# Design review: a nanobody against HypA

The starting design was a nanobody that laid its CDR3 loop between a helix and a strand of the hydrogenase maturation factor HypA. All structures and binding outcomes were computed rather than measured.

Target sequence: MHELSVARALLRQVERVARTHGVDAASGVVRRVNLRIGALSGIEPDLLARAFPEVARGSLAQGAVLSIEVVPVRVRCDDCGAESAVAANHLVCPVCASAHTHLVAGDELLLVSLDLEKANDV

Starting nanobody: DVQLVESGGGLVQAGGSLRVSCAASGRTDSINAMGWFRQAPGKEREFVAAIDWLLDSTYYADSVKGRFTISRDSAKNTVYLQMNSLKPEDTAVYYCAAISTFIIGGFRRESKYDYWGQGTQVTVSS

Structure prediction before any mutation:
């Protein structure tokens, strides 16, 4: 259900971005939705990929491909200052073994870009 | 462009309450999230709270959870921070910030925020 809510929000944003480029359901289609999903975002890529076609049915994004890049978790160590990629279940600095770290990446979903096709370009 | 204006700061006794607000103007239809950060003298600016306009979810720093409440009035493009049980450690300049990028999560990182207000001073006396 979380992924369904995310898919609905994503469709609304896809439609808004497409409109700013002169594309709506009467004038074109969305071919690809390019996403980055962090390993700690709480969003399951496979569940989102199944949910998005459901919410996009009948919209300009019907049939669009979700292109998802899963990105690693990165932390900065508060003790030594190193920035490192770490396992999502082990947020420990690999340089100095400190558990005093904070996230700098890998906890979000980001819409990177859309691939659009205008009706006159078929 | 989005402009953000904070208001409602002031002096309050420890244990008291204060509400600050942030009014957004300009291209407000592009806002996807709004948040509050604060900076005490001699310290780095830190996350306080955020509200996600995409999913209507709220997020809080651990130090304020249970005491502060973020809310919005979409009709007025205004976000509020209700601050209860105030402590001297809450003394800071409070900044409103907004995100126009489609992002879910990561609201604690100030680098995600595209627009910033001028700040409003909150002073909690002991």
């Amino acid at each position: 259900m979380h992924e369904l809510s995310v898919a609905r929000a994503l469709l609304r944003q896809v439609e808004r971005v497409a409109r700013t480029h002169g594309v709506d359901a009467a004038s074109g289609v969305v071919r690809r939705v390019n996403l980055r999903i962090g390993a700690l975002s709480g969003i399951e890529p496979d569940l989102l990929a199944r949910a998005f076609p459901e919410v996009a049915r009948g919209s300009l994004a019907q049939g669009a491909v979700l292109s998802i890049e899963v990105v690693p978790v990165r932390v900065r160590c508060d003790d030594c200052g190193a920035e490192s990629a770490v396992a999502a279940n082990h947020l420990v600095c690999p340089v100095c073994a400190s558990a005093h770290t904070h996230l700098v990446a890998g906890d979000e979903l980001l819409l990177v870009s859309l691939d659009l096709e205008k009706a006159n370009d078929v | 462009d989005v402009q953000l204006v904070e208001s409602g700061g002031g002096l309050v006794q420890a244990g008291g309450s204060l509400r600050v607000s942030c009014a957004a103007s300009g291209r407000t239809d592009s806002i996807n999230a709004m948040g509050w950060f604060r900076q005490a003298p001699g310290k780095e600016r830190e996350f306080v709270a955020a509200i996600d306009w995409l999913l209507d979810s709220t997020y809080y720093a651990d130090s304020v959870k249970g005491r502060f409440t973020i809310s919005r009035d979409s009709a007025k493009n205004t976000v509020y921070l209700q601050m209860n049980s105030l402590k001297p450690e809450d003394t800071a300049v409070y900044y409103c910030a907004a995100i126009s990028t489609f992002i879910i999560g990561g609201f604690r990182r100030e680098s995600k925020y595209d627009y910033w207000g001028q700040g409003t001073q909150v002073t909690v006396s002991s």

Numbering is sequential along each chain, with no antibody scheme. Binder Phe102 rested against target Ala9, Leu10, Gln13, Leu109 and Leu111, and binder Ile104 against target Val6 and Ile43. Their backbones hydrogen-bonded to those of target Leu111 and Leu109, respectively. Binder Ile103 touched target Glu108, which formed salt bridges with binder Arg109 and Lys112. Arg109 also reached target Val104 and Asp107, while Leu55 in CDR2 covered target Ser5 and Val6.

## Trial 1: Ser100Gly, Ile103Gly, Arg109Lys

Following these replacements, the complex showed greatly impaired predicted binding. No reliable pose emerged. The glycines may have loosened CDR3, and lysine may have imitated arginine poorly at target Asp107 and Glu108.

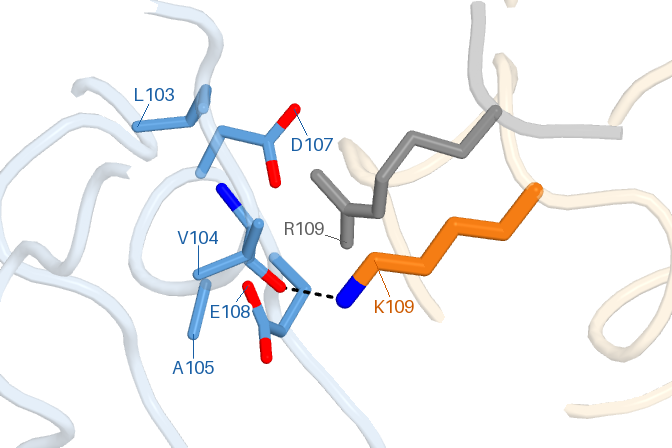
Arg109Lys near target Val104, Asp107 and Glu108, with the old side chain gray, the new orange and target residues blue. Dashes in these pictures mark polar contacts in a single prediction; only those that persist from model to model count as bonds in the text.

## Trial 2: Asp29Tyr, Ser30Gln, Phe102Val

The computed binding verdict was much worse. The binder could not be placed with confidence. Its Asp29 and Ser30 had only grazed target Arg16, so shrinking the well-packed Phe102 was the likelier cause, though not isolated.

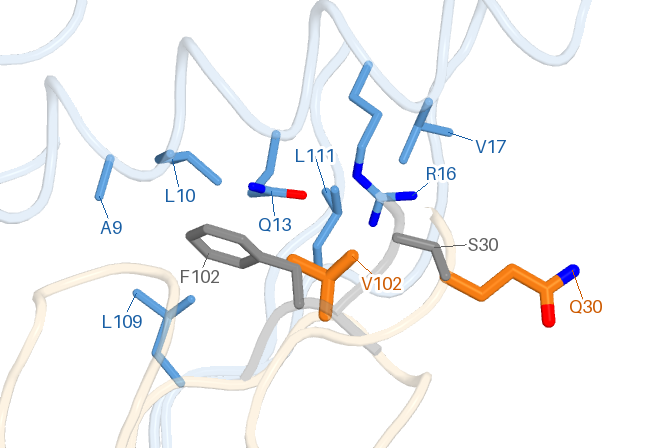
Phe102Val and Ser30Gln with target Leu10, Gln13, Arg16 and Leu111.

## Trial 3: Phe102Asp, Ile103Thr, Ile104Arg

Put simply, this variant was predicted to stick far less tightly. Its position was uncertain, plausibly because charged side chains suited the largely nonpolar surface under binder Phe102 and Ile104 poorly.

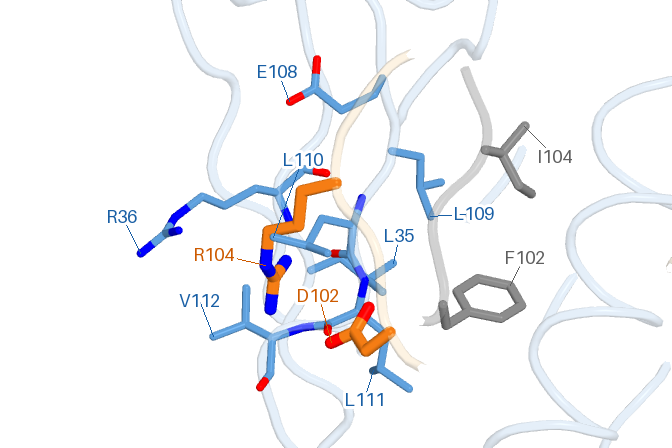
Phe102Asp and Ile104Arg, overlaid on the parent's pose, with target Leu35, Arg36 and Glu108 through Val112.

## Trial 4: Ile103Pro, Phe107Tyr, Lys112Leu

As a variant of the parent sequence, this was a much weaker predicted binder. It found no dependable pose. Leucine could not keep Lys112's salt bridge to target Glu108, and proline may have distorted the neighbouring backbone pairing.

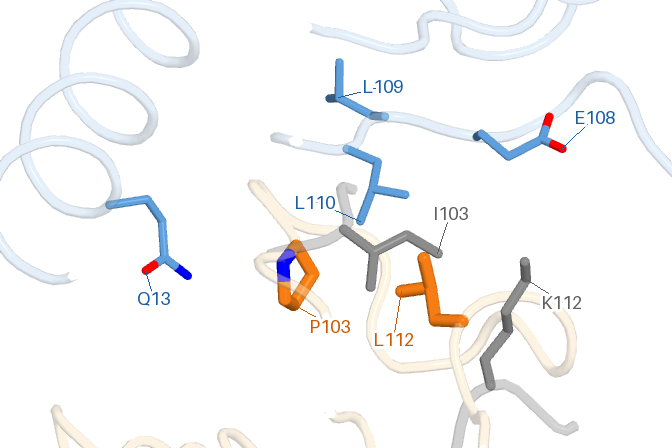
Ile103Pro and Lys112Leu with target Gln13, Glu108 and Leu110.

## Trial 5: Ser30Glu, Ile103Val, Lys112Tyr

These replacements left the complex's predicted stability about unchanged, and were not kept. Binder Val103 still touched target Glu108, and Tyr112 offered it a hydrogen bond instead of a salt bridge, suggesting that this charge was dispensable. Binder Glu30 made no lasting contact.

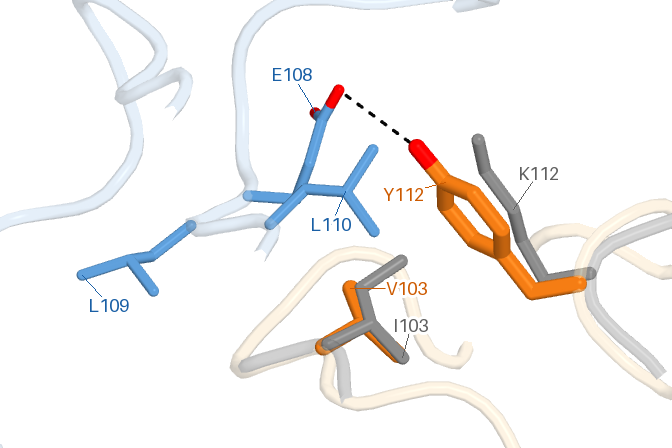
Ile103Val and Lys112Tyr beside target Glu108, Leu109 and Leu110.

## Trial 6: Ser100Thr, Ile103Leu, Lys112Tyr

Following these replacements, predicted binding improved, and the variant became the parent sequence. Binder Leu103 reached target Leu110 as well as Glu108. Binder Thr100 brushed target Gln13, to which binder Asn32 gained a hydrogen bond. Tyr112 bonded as in the neutral trial 5, so the gain probably involved the other replacements.

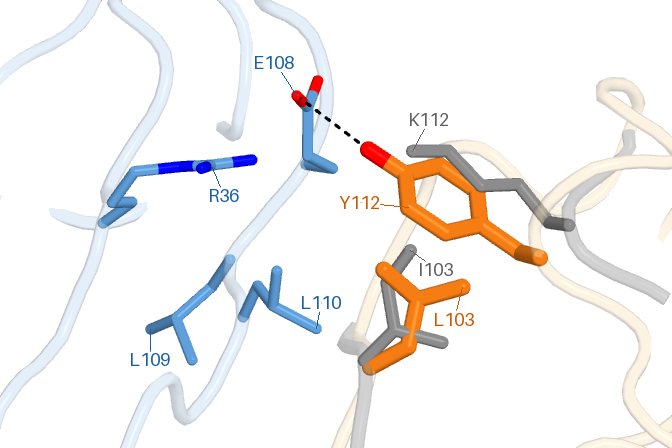
Ile103Leu and Lys112Tyr with target Arg36, Glu108 and Leu110.

## Trial 7: Arg27Ser, Leu103Tyr, Arg109His

The verdict on modelled binding was a steep decline. Binder His109 still touched target Val104 and Asp107, but lacked arginine's salt bridges and its bond to the Val104 backbone. Binder Tyr103 kept leucine's partners and Arg27 had only skimmed target Thr20, making the lost charge at 109 a likely contributor.

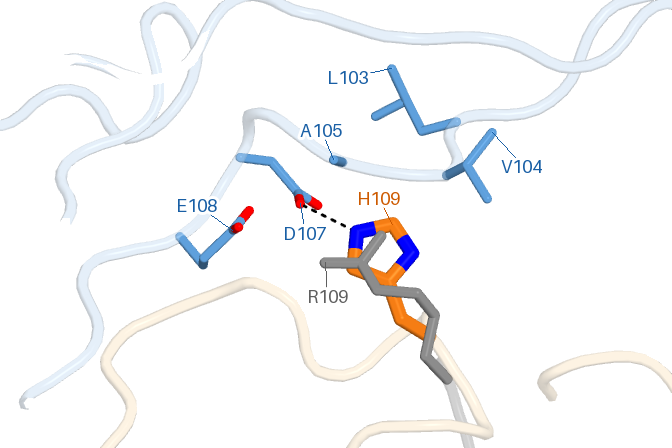
Arg109His beside target Leu103, Val104, Asp107 and Glu108.

## Trial 8: Leu55Thr, Thr101Tyr, Tyr112Gln

In short, this binder was expected to hold far less tightly. Its Thr55 let go of target Ser5, while Gln112 kept a hydrogen bond to target Glu108. Binder Tyr101 settled on target Leu110, perhaps crowding the loop: binder Leu103 lost that contact, and Phe102 its backbone bond. Binder Asn32 also released target Gln13.

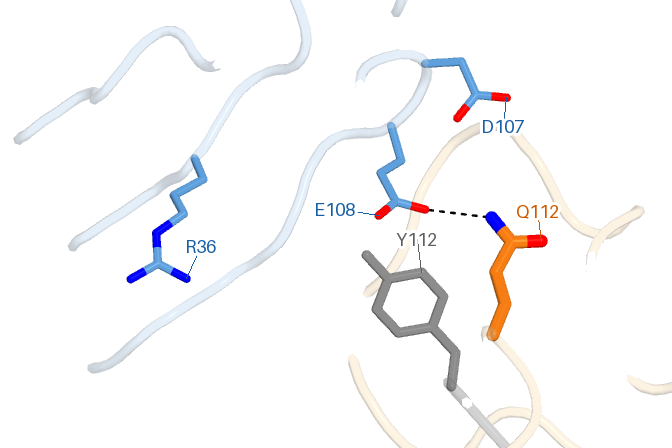
Tyr112Gln with target Arg36, Asp107 and Glu108.

## Trial 9: Trp53Phe, Leu55Phe, Arg108Tyr

This variant was a stronger predicted binder than the parent sequence and took its place. Where binder Arg108 had made no stable contact, Tyr108 lay against target Leu103, Val104 and Asp107 and hydrogen-bonded to Asp107, a mixed patch suited to a ring bearing a hydroxyl. Binder Phe55 covered target Val6 as well as Ser5, while Phe53 stayed unengaged. Binder Thr100 gained a backbone hydrogen bond to target Gln13, and Tyr112 now leaned on target Glu108.

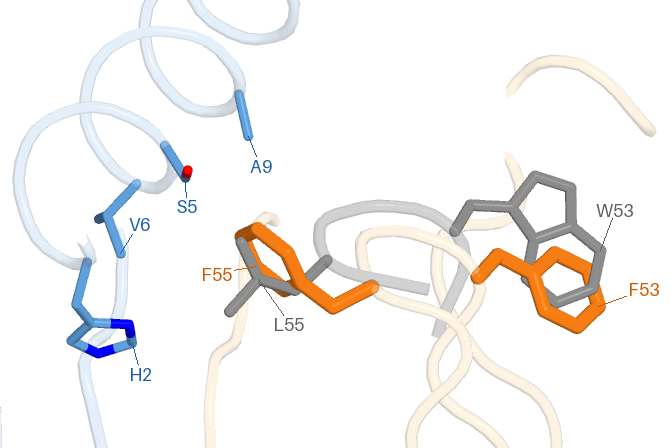
Leu55Phe and Trp53Phe with target His2, Ser5, Val6 and Ala9.

## Trial 10: Leu103Gln, Tyr108Arg, Ser111Glu

The computed outcome was a less stable complex. Binder Arg108 gave up tyrosine's contacts, and Gln103 kept target Leu110 but lost Glu108; either loss could have mattered. Binder position 111 remained out of steady contact.

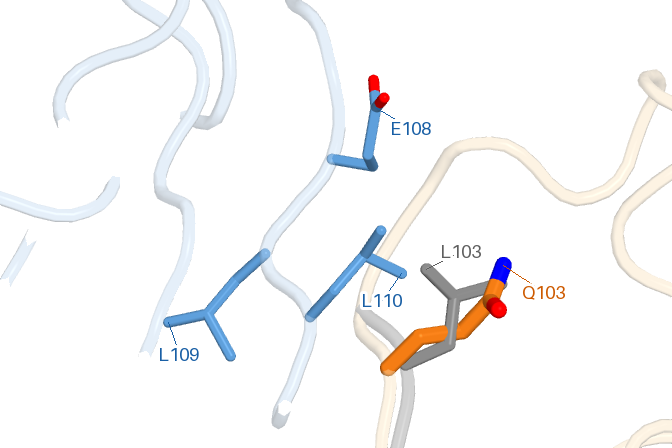
Leu103Gln beside target Glu108, Leu109 and Leu110.

## Trial 11: Ser30Gln, Gly106Tyr, Arg109Ile

After these replacements, predicted binding fell sharply. No trustworthy pose remained. Isoleucine could not reproduce Arg109's salt bridge to target Glu108, and tyrosine may not have fitted where binder Gly106 skirted target Asp107 and Glu108.

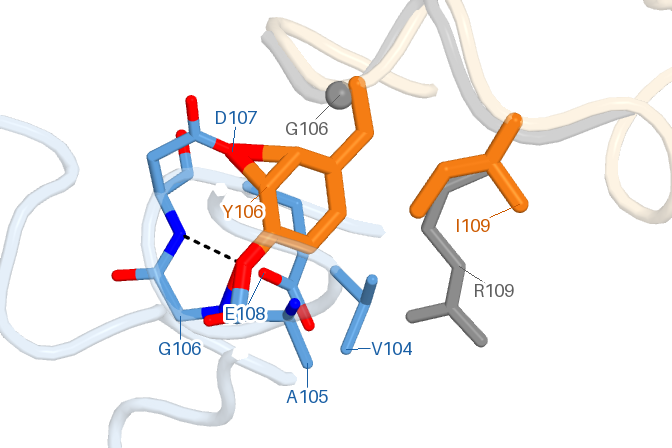
Gly106Tyr and Arg109Ile with target Val104, Asp107 and Glu108.

## Trial 12: Phe55Arg, Phe102Met, Tyr112Phe

The predicted binding verdict was roughly steady, and the parent sequence stayed. Binder Met102, also large and nonpolar, preserved most of phenylalanine's contacts. Binder Phe112 lost the hydrogen bond but touched target Glu108 and Leu110, while Arg55 merely grazed target His2. New contacts, from binder Thr101 to the target Leu111 backbone and binder Arg109 to target Ala105, may have offset the losses.

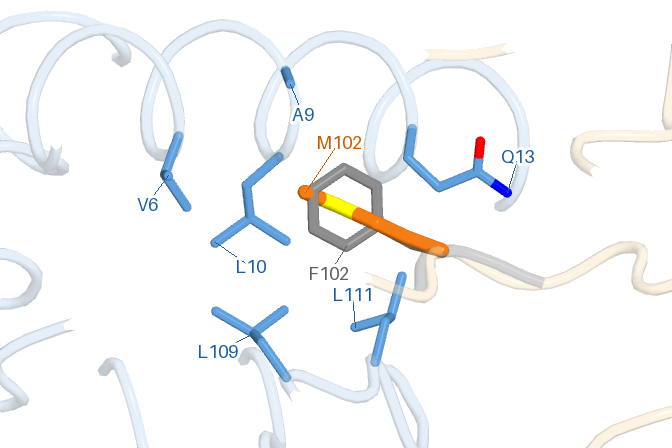
Phe102Met among target Ala9, Leu10, Gln13 and Leu111.

## Trial 13: Phe102Val, Gly105Lys, Arg109Met

Put simply, the modelled binder stuck less tightly. Its smaller Val102 lost target Ala9, Leu10 and Leu109, and Met109 traded polar bonds for packing. The pose shifted, bringing CDR2 against target Arg12, Gln13 and Arg16. A salt bridge from binder Lys105 to target Asp107 apparently did not compensate.

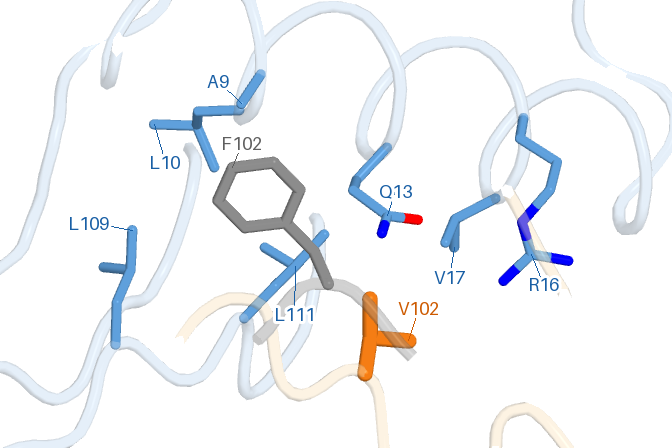
Phe102Val with target Ala9, Leu10, Gln13 and Leu111.

## Trial 14: Thr100Arg, Phe102Met, Ile104Thr

Against the parent sequence, this was a far weaker predicted binder. Its Arg100 and Met102 preserved the earlier contacts, but Thr104 lost target Val6 and Ile43, and binder Phe55 left the helix. With Met102 tolerated in trial 12, the smaller, polar Thr104 was the main suspect.

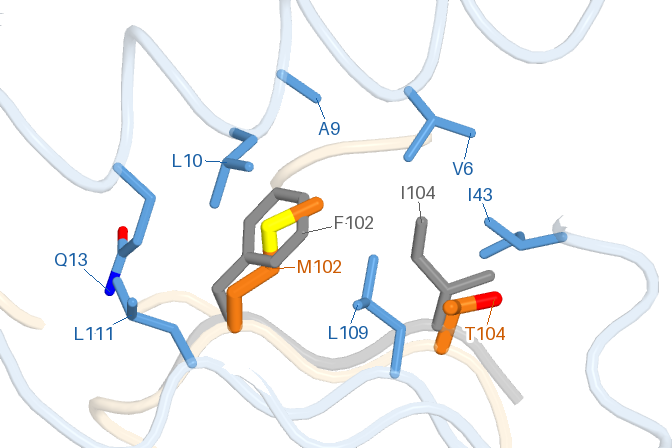
Phe102Met and Ile104Thr with target Val6, Leu10, Ile43 and Leu109.

## Trial 15: Leu103Ile, Tyr108Arg, Tyr112Lys

These reversions were predicted to destabilize the complex greatly. Binder Ile103 no longer reached target Leu110, Arg108 abandoned tyrosine's patch, and the hydrogen bonds to target Gln13 disappeared. Restored salt bridges to target Asp107 and Glu108 seemed a poor exchange.

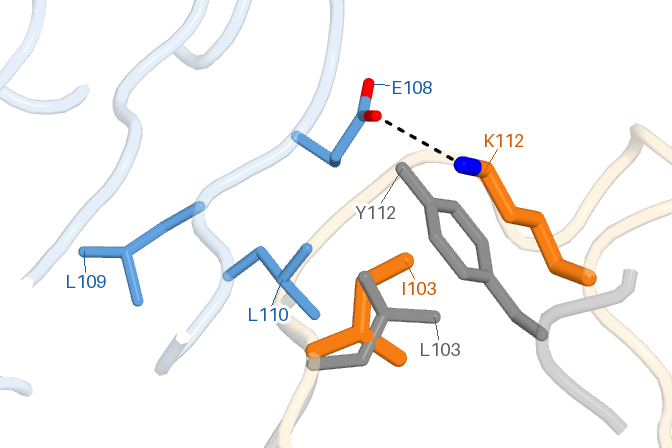
Leu103Ile and Tyr112Lys beside target Glu108, Leu109 and Leu110.

## Trial 16: Phe55Leu, Tyr108Arg, Tyr112Lys

Following these replacements, computed binding was impaired. Binder Leu55 still covered target Ser5 and Val6, but Tyr108's contacts and the bonds to target Gln13 vanished again. The milder decline than in trial 15 suggested that retaining binder Leu103 helped.

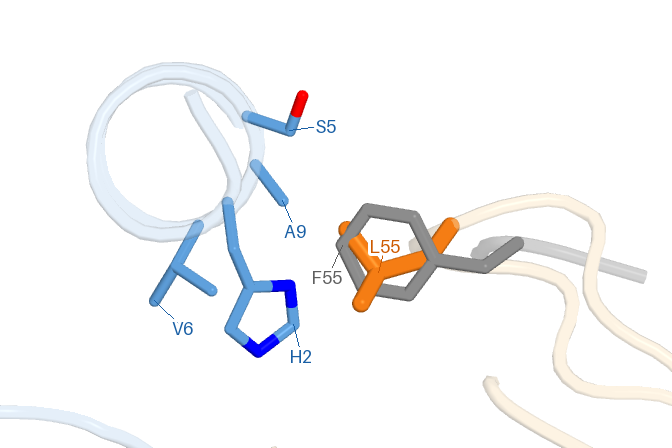
Phe55Leu near target His2, Ser5, Val6 and Ala9.

## Trial 17: Asp29Tyr, Asn32Tyr, Leu103Tyr

The verdict on predicted binding was far worse. The pose was too uncertain for contacts to explain why. Bulky rings may have disrupted binder Asn32's bond to target Gln13 or the fit against target Glu108 and Leu110.

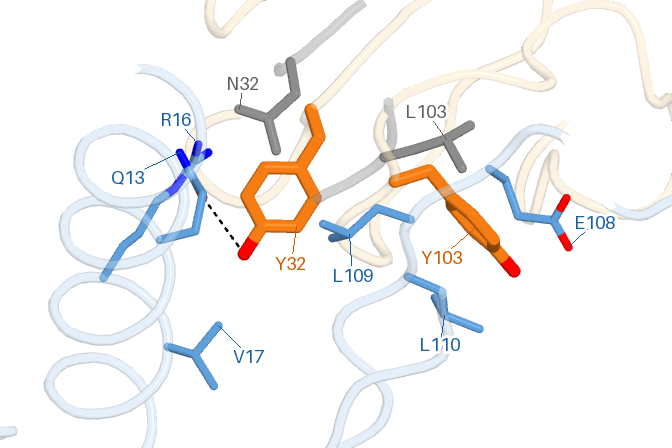
Asn32Tyr and Leu103Tyr with target Gln13, Arg16, Glu108 and Leu110.

## Trial 18: Thr101Glu, Phe102Lys, Ile104Leu

In plain terms, this binder was predicted to stick much less tightly. Its Lys102 only brushed target Leu109 and Leu110, probably because charge suited that nonpolar site badly. Binder Leu104 kept its backbone bond but lost target Val6 and Ile43. Binder Glu101 gained a backbone hydrogen bond to target Gln13, while Asn32 lost its bond there.

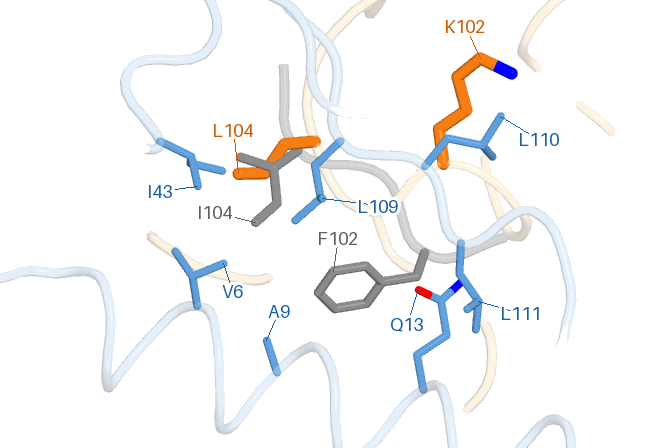
Phe102Lys and Ile104Leu with target Val6, Ile43, Leu109 and Leu110.

## The final design

The best design came from trial 9 and carried Trp53Phe, Leu55Phe, Ser100Thr, Ile103Leu, Arg108Tyr and Lys112Tyr. Its predicted binding was far better than the starting design's, with moderate confidence in the interface.

Final sequence: DVQLVESGGGLVQAGGSLRVSCAASGRTDSINAMGWFRQAPGKEREFVAAIDFLFDSTYYADSVKGRFTISRDSAKNTVYLQMNSLKPEDTAVYYCAAITTFLIGGFYRESYYDYWGQGTQVTVSS

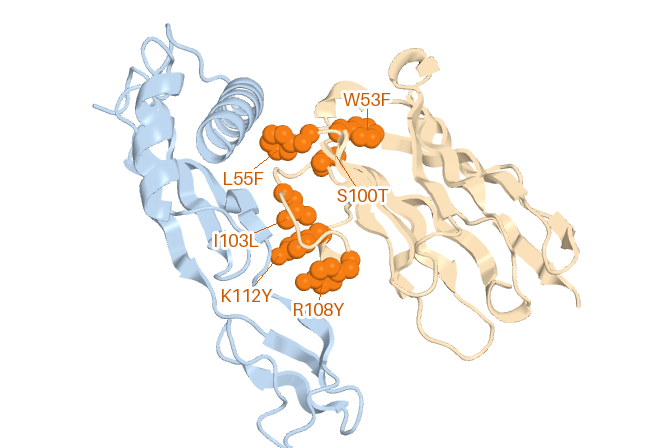
The final complex, with the target pale blue, the binder pale orange and side chains that differ from the start as orange spheres.

## What HypA wants from a binder

The predictions favored a CDR3 that paired its backbone with target Leu109 and Leu111, anchored by phenylalanine or possibly methionine at binder position 102 and isoleucine at 104. Around that core they favored binder Leu103 reaching target Leu110, Tyr108 covering the target's Leu103, Val104 and Asp107, and Arg109 pairing with target Glu108. An aromatic residue suited binder position 112, and binder Asn32 and Thr100 supplied hydrogen bonds to target Gln13. Binder position 55 appeared more permissive, with phenylalanine or leucine able to cover target Ser5 and Val6.

Variants fared worse with small or charged residues at binder position 102, glycine, proline or tyrosine at 103, any replacement of Ile104 or Arg109, or a return to Arg108. Because replacements always came in groups, each of these preferences remains an inference.